# Mutating a minibinder against an OmpR/PhoB-type domain

The target was an OmpR/PhoB-type domain-containing protein from Chloroflexota.

Target sequence: MSEQTLTRFRKRRKGTETRILHFAFQDLLPPGQTLALSLGTRTLSLLCDGKMILDQQFSINELRVLEPILQAFPHYCPYEVLLASLSSAPVTASSIARCRQRLLEAQGSQRWQQELRPLRRALSSVRSKLHHFGLEISNVRERGCSLTCLTYAGDMAQREVV

Starting minibinder: QSYNFNFSAKQKDKALLIYAKKLFPDESEEELKERIERIKEYVKKRGVSSENAFMPALFILAREKGKAITAKDLESIEEAMQ

Co-folded model of the target and the binder:
Amino acid sequence: MSEQTLTRFRKRRKGTETRILHFAFQDLLPPGQTLALSLGTRTLSLLCDGKMILDQQFSINELRVLEPILQAFPHYCPYEVLLASLSSAPVTASSIARCRQRLLEAQGSQRWQQELRPLRRALSSVRSKLHHFGLEISNVRERGCSLTCLTYAGDMAQREVV
Amino acid sequence: QSYNFNFSAKQKDKALLIYAKKLFPDESEEELKERIERIKEYVKKRGVSSENAFMPALFILAREKGKAITAKDLESIEEAMQ
């Protein structure tokens, strides 16, 4: 198979497996730093001045949680979006609304924790891996999760979620 | 193109100290070592293994000075370790 034929075959494959998302994250990352998420390899990379200085691979379920959190920055990502994203079904306005309704019905009861259990497990794993990047996932009281900087506990300046 | 630190645990400690000295030139070596140990303990407390703690410790060191680590800083650390 010629190099030209292989090149044409690769160019025709535009699916999610070759997609790379880039995040400059004003106020989270300093100038010159970006995160690159390769959906095909499920790999998050930190780039500094165009050079990769750190990478980490995520599982399928971890990626389903990680991607919407990255996409939501600087805002929090709602729990109903994260729950919808954990399913193998496509994320739609309908699937998000169904997850929101289940959360509303569970609010103020022990079912709240039951509804969030699969998300809590995935979040714990994603959070641990993000700590390698000096990043954190913070809860927004009963609403969702936001991406923030992992800060030293004695640090006088903690980055504010915007 | 990825930046690859093939440092032993002892070399990682030396590299952290080198960078800390640049960030906090008025601190004694003992003060710098105490700062690094606090950061490493915090990183460990956040669930990061000692094998993976080097980069987050560098990030936190820079943040304590109000700076961001750059590719040039990493190159300088690597050169100083030669």

All structures and binding outcomes here are predictions from computer models, not measurements.

Round 1. What F59Y produced was weaker predicted binding. In the starting design, Phe59 of the binder's third helix lay against the target's Leu46, Leu54, Phe133 and Gly134. With tyrosine, the binder could not be placed reliably. This patch is largely hydrophobic, so the added hydroxyl may have lacked both room and a hydrogen-bonding partner.

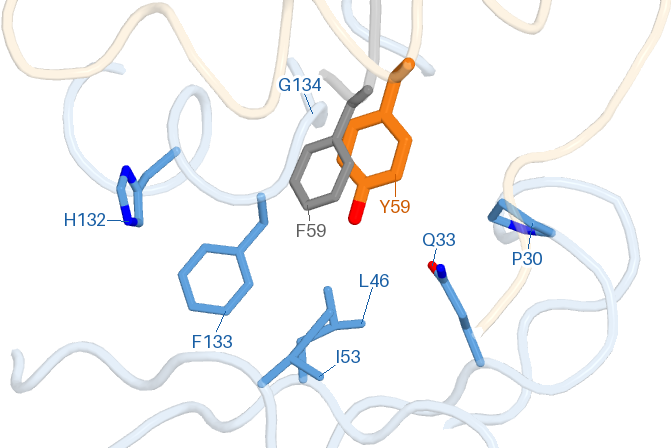
F59Y near the target's Leu46, Phe133 and Gly134, with the old side chain in gray, the new one in orange and target residues in blue. Here and below, any dashes link polar atoms that lie close in one sampled model; the text goes by what most predictions agree on, which may be fewer bonds.

Round 2. After P56Q, the binder was predicted to hold the target more loosely than the running best did. Pro56, also in the third helix, had rested on the target's His132, and the glutamine variant had no dependable binding mode. A compact, rigid ring probably suited this spot better than a flexible polar chain.

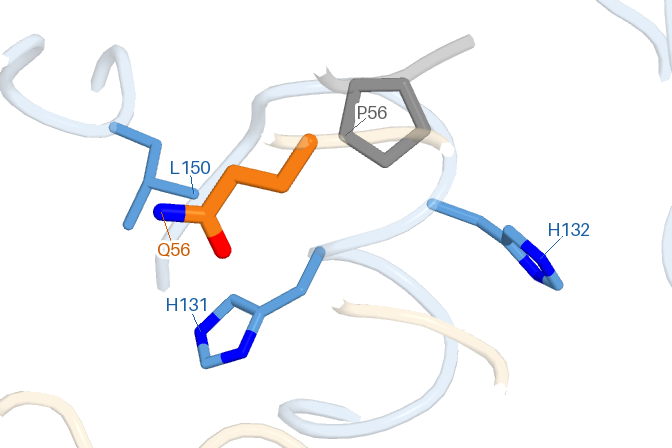
P56Q with the target's His131, His132 and Leu150.

Round 3. The Y42F and A71V variant gained predicted affinity and became the running best. In the binder's second helix, Phe42 kept tyrosine's contacts with the target's Leu150, Thr151 and Tyr152, exchanged Ala153 for Asp155, and gave up a hydrogen bond to the Thr151 backbone. In the fourth helix, Ala71 had only grazed the target's Cys48, whereas the larger valine packed against Cys48 and Lys51. The binder's Arg46 also gained a salt bridge to the target's Asp155. This round could not divide the credit between the mutations.

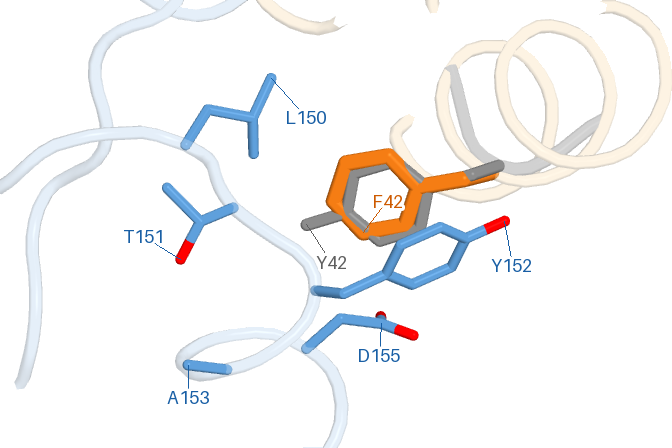
Y42F with the target's Leu150, Thr151, Tyr152 and Asp155.

Round 4. E64A produced tighter predicted binding and was carried forward. Glu64, in the third helix, had just brushed the target's Tyr152. Alanine sat against the target's Asp155 and made a backbone hydrogen bond to Arg159. Nearby contacts shifted too: the binder's Arg35 replaced Arg46 as the salt-bridge partner of Asp155, and its Ile39 settled onto Tyr152. Removing a negative charge near an aspartate plausibly helped.

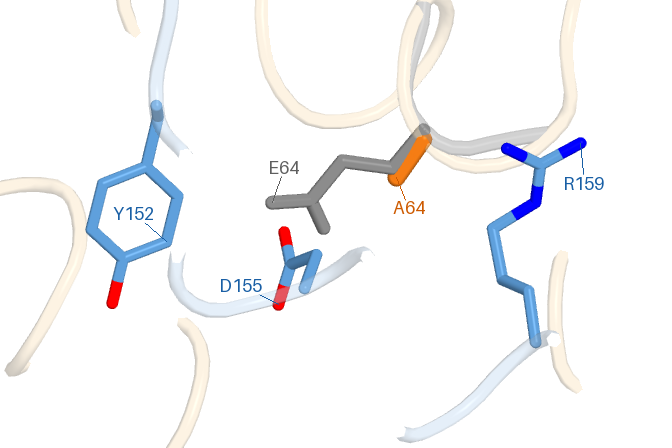
E64A with the target's Tyr152, Asp155 and Arg159.

Round 5. After R46S, the binder was expected to hold on about as tightly as the running best, which kept its place. Arg46, in the second helix, had touched the target's His131 and Leu150 and hydrogen-bonded to His131 through its own backbone. Serine lost only the Leu150 contact, suggesting that the long, positive side chain was dispensable.

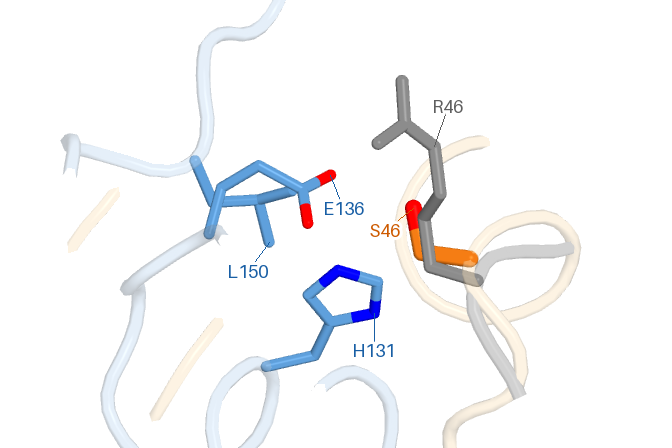
R46S with the target's His131, Glu136 and Leu150.

Round 6. The I60V and V71T variant lost a great deal of predicted affinity. In the third helix, Ile60 had packed against the target's Tyr152, which the shorter valine scarcely reached. Thr71 kept the contact with the target's Cys48 but lost Lys51. Each mutation removed some nonpolar surface, and either could have contributed.

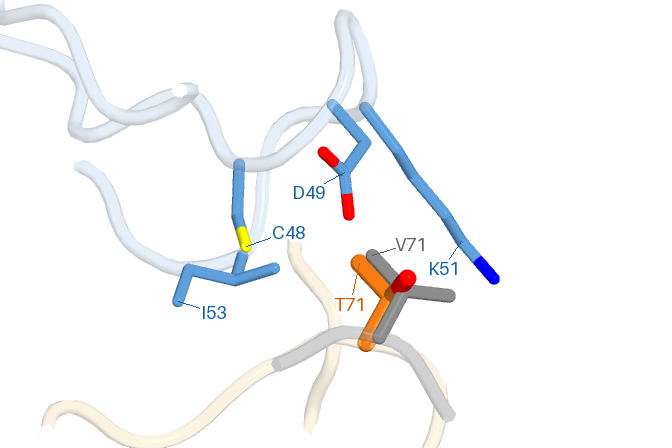
V71T with the target's Cys48, Asp49 and Lys51.

Round 7. E75D left predicted binding essentially unaltered and was not kept. Glu75, in the fourth helix, had formed a salt bridge with the target's Lys51 in the starting design, but in the running best they hardly met. Aspartate made no lasting contact, so there was apparently little to lose by shortening the side chain.

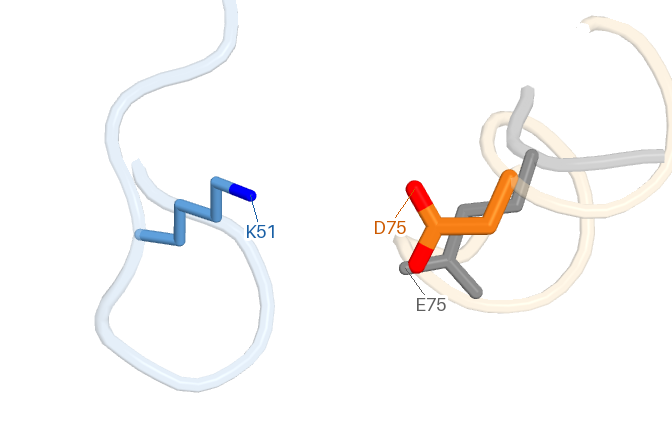
E75D with the target's Lys51.

Round 8. After M55K and G66L, the modelled binder held on far more loosely than the running best, with no reliable placement on the target. Met55, in the third helix, had lain against the target's Leu54, while Gly66 sat in a loop without steady contacts. A charge beside leucine could be costly, as could losing a glycine that lets a loop turn, but the two were not tested separately.

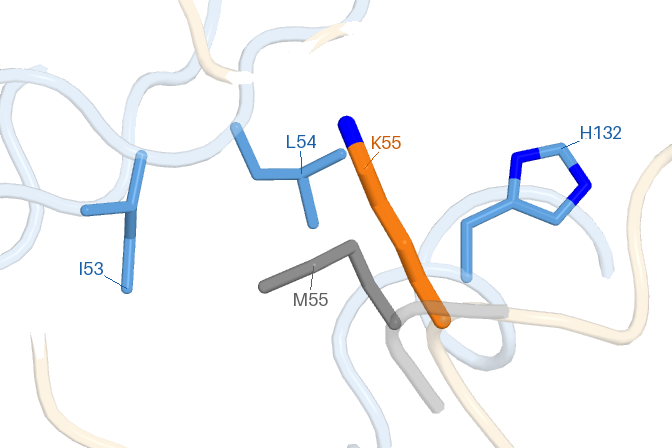
M55K with the target's Ile53, Leu54 and His132.

Round 9. The R46D variant suffered a large loss of predicted affinity. Aspartate still touched the target's His131 but lost Leu150, and its backbone hydrogen bond moved from His131 to Ser128. Since serine had been tolerated, the negative charge was a likelier cause than the missing arginine, perhaps because the target's Glu136 lay nearby.

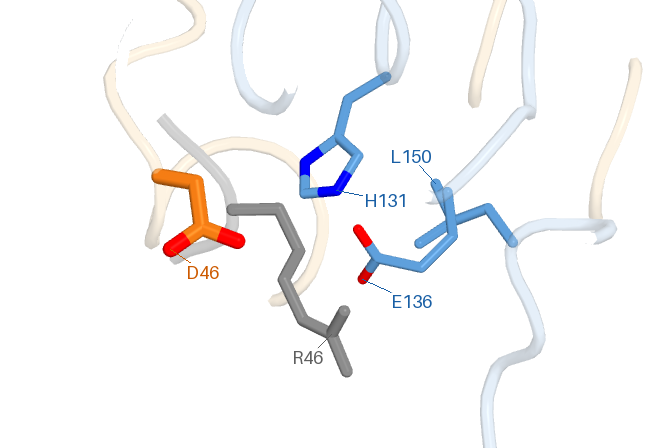
R46D with the target's His131, Glu136 and Leu150.

Round 10. What I60V produced on its own was weaker predicted binding. Firm packing against the target's Tyr152 gave way to glancing contacts with Leu150, Tyr152 and Asp155, so isoleucine's extra carbon seemed to matter. The drop was smaller than in round 6, which suggested that V71T had added to the damage there.

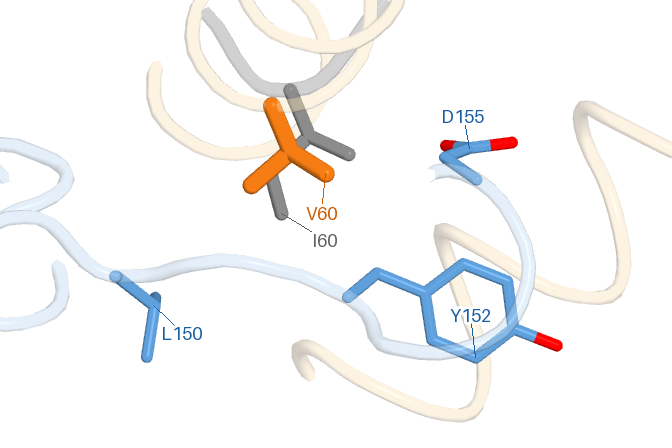
I60V with the target's Leu150, Tyr152 and Asp155.

Round 11. After R63Q, the predicted grip was about as tight as that of the running best, so arginine stayed. Arg63, in the third helix, had hydrogen-bonded to the backbone of the target's Gly134 and Leu150. Glutamine kept the Leu150 bond and leaned on Thr151 instead of Gly134. A neutral hydrogen-bond donor appeared to be enough.

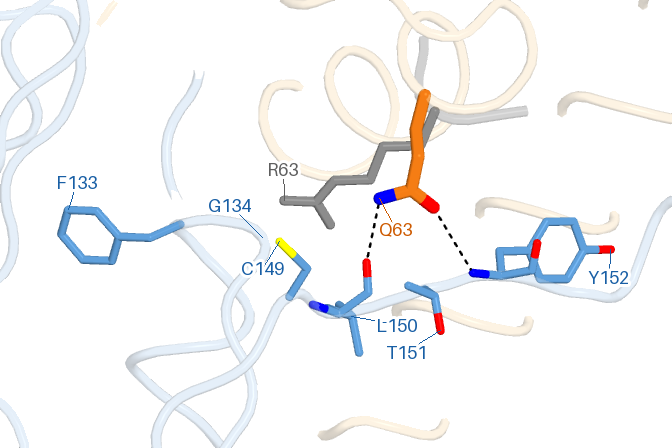
R63Q with the target's Gly134, Leu150 and Thr151.

Round 12. The L74Q variant lost much of its predicted affinity. Leu74, in the fourth helix, had packed against the target's Ile53, and with glutamine no convincing complex emerged. A polar amide probably made a poor partner for isoleucine, and may also have disturbed the binder's own packing.

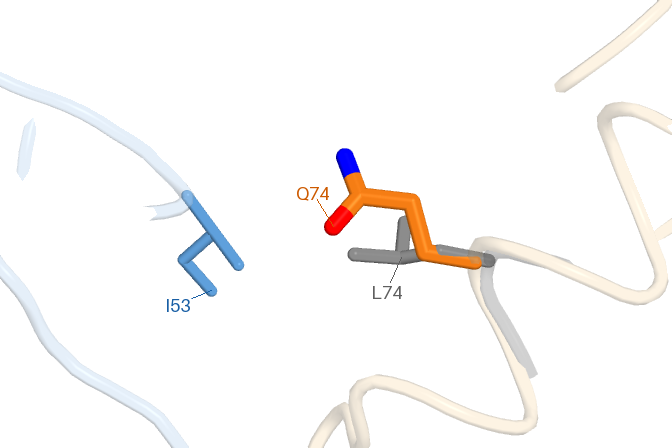
L74Q with the target's Ile53.

Round 13. R63D produced far weaker predicted binding. Where arginine had bonded to the backbone of the target's Gly134 and Leu150, aspartate left the binder without a trustworthy position. Arginine and glutamine can both donate hydrogen bonds to backbone carbonyls. Aspartate's short, negative side chain cannot, which probably explained the difference.

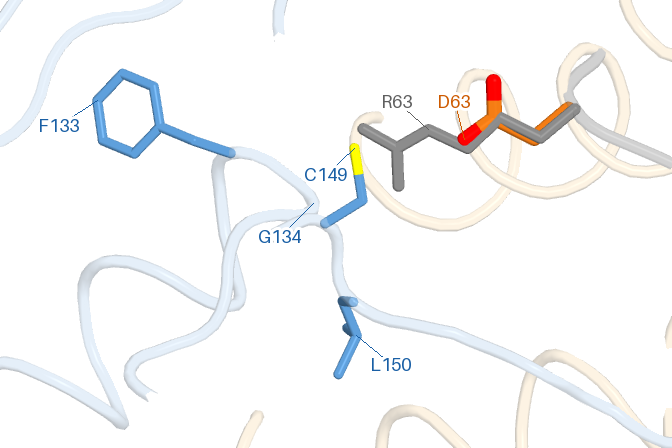
R63D laid onto the earlier design's pose, with the target's Gly134, Cys149 and Leu150.

Round 14. After I39N, the binder was predicted to hold on much more loosely than the running best. Ile39, in the second helix, had rested against the target's Tyr152, while asparagine made only marginal contact. As at the binder's position 60, that ring seemed to need a nonpolar neighbour large enough to reach it.

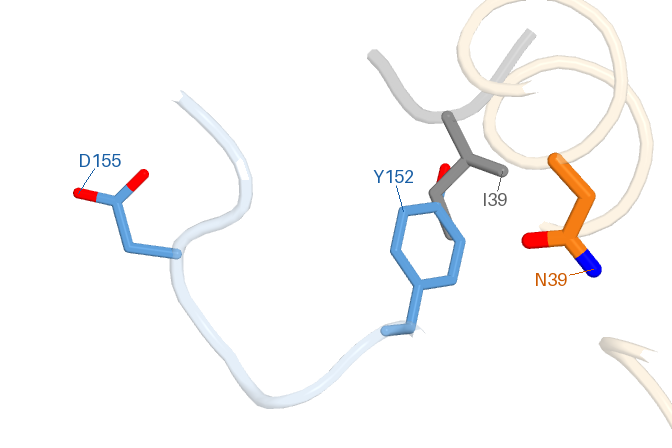
I39N with the target's Tyr152 and Asp155.

Round 15. The F59I variant gained predicted affinity and became the running best. Phenylalanine had touched the target's Leu46, Leu54 and Phe133, whereas isoleucine kept only Phe133, so the contacts alone did not explain the gain. Together with the tyrosine result, it suggested a snug site that preferred a smaller hydrophobic side chain.

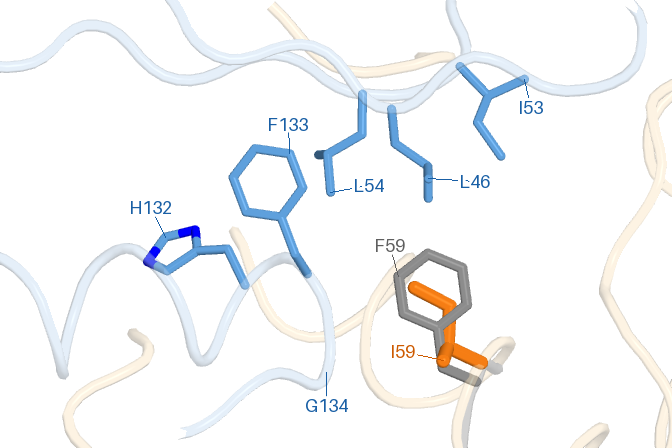
F59I with the target's Leu46, Leu54 and Phe133.

Round 16. What A64S produced was weaker predicted binding. In these models, both alanine and serine only skimmed the target's Asp155, leaving no clear explanation in the contacts. Alanine favors a helix more than serine does and is less polar than either serine or glutamate, which may have mattered.

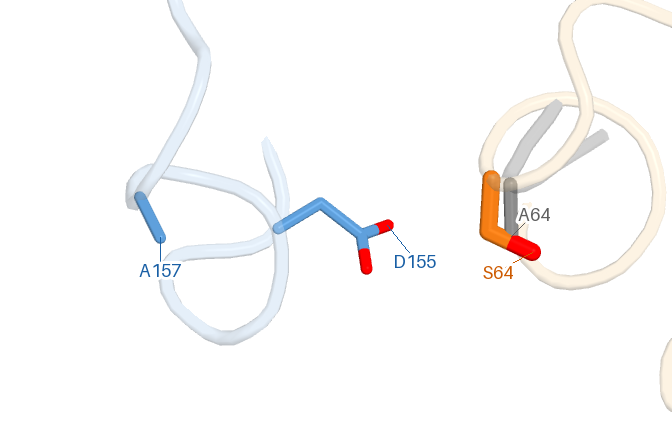
A64S with the target's Asp155 and Ala157.

Round 17. After F42Y, the modelled binder held on far more loosely than the running best. Tyrosine kept the packing against the target's Leu150, Thr151 and Tyr152 and restored the hydrogen bond to the Thr151 backbone. The binder's Arg46 gained a salt bridge to the target's Glu136, but its Ile59 lost contact with Phe133. The hydroxyl may have bought polar contacts at the expense of the overall fit. This reversal supported phenylalanine's value independently of A71V, at least in this later design.

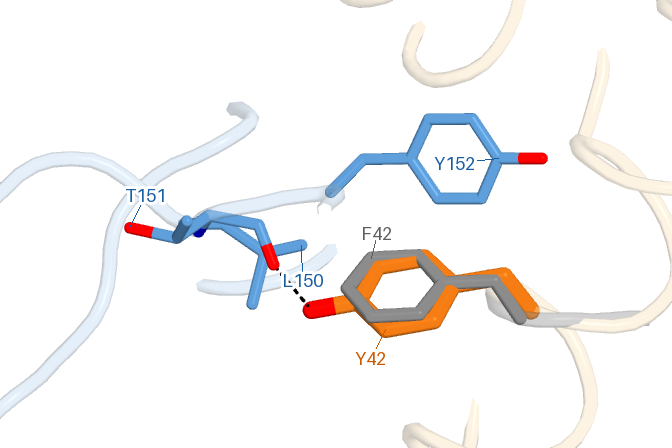
F42Y with the target's Leu150, Thr151 and Tyr152.

Round 18. The M55I variant gained predicted affinity and was kept. Methionine had by then been touching the target's Ile53 and Leu54, while isoleucine touched only Leu54, and the binder's Arg46 lost its contact with the target's Leu150. These losses did not account for the improvement, though a stiffer hydrophobic side chain may have been easier to hold in place.

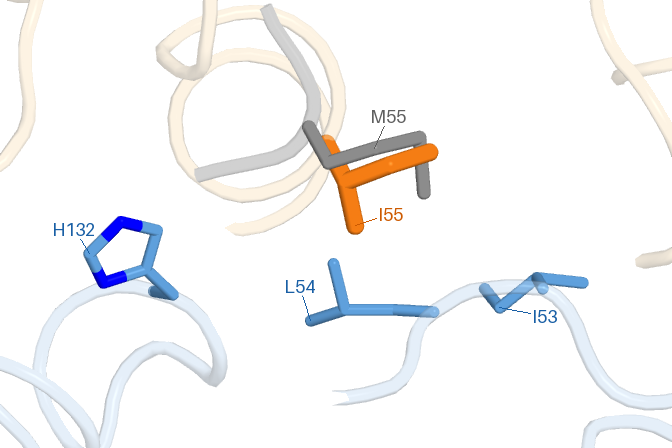
M55I with the target's Ile53, Leu54 and His132.

The best design overall carried Y42F, M55I, F59I, E64A and A71V. It was predicted to bind far better than the starting design, with a confidently modelled interface.

Final minibinder: QSYNFNFSAKQKDKALLIYAKKLFPDESEEELKERIERIKEFVKKRGVSSENAFIPALIILARAKGKAITVKDLESIEEAMQ

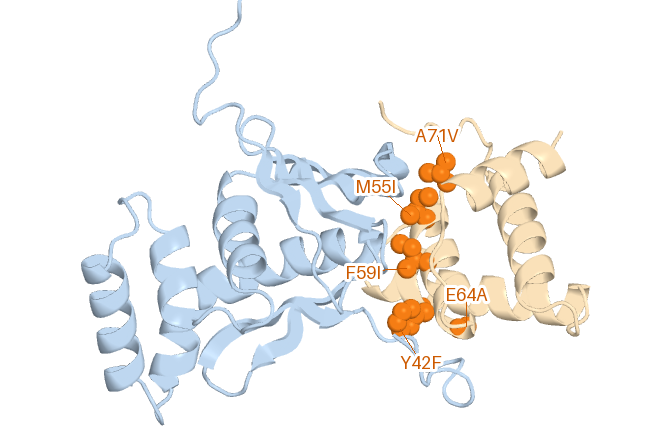
The final complex, with the target in pale blue, the binder in pale orange and the side chains that differ from the start as orange spheres.

For this target, the predictions favored well-fitted hydrophobic side chains. Around the target's Leu150 and Tyr152, they favored phenylalanine at binder position 42 and isoleucine at 39 and 60. Isoleucine was also preferred at 55 and 59, facing the target's Leu54 and Phe133. Proline at 56 suited the target's His132, and leucine at 74 suited its Ile53 region. Valine at 71 fitted against the target's Cys48 and Lys51, though it was never tested alone.

The polar requirements were narrower. Binder position 63 did best with a hydrogen-bond donor, arginine or glutamine, for the backbone of the target's Leu150. Position 46 bonded to the target's His131 through its own backbone and accepted arginine or serine, while position 64, beside the target's Asp155, did best with alanine.

The predictions argued against aspartate at binder positions 46 and 63, glutamate or serine at 64, tyrosine at 42 and 59, a shorter side chain at 60, and polar amides at 39, 56 and 74. Extra contacts were no guarantee of tighter predicted binding, which more often followed a nonpolar side chain of suitable size and shape.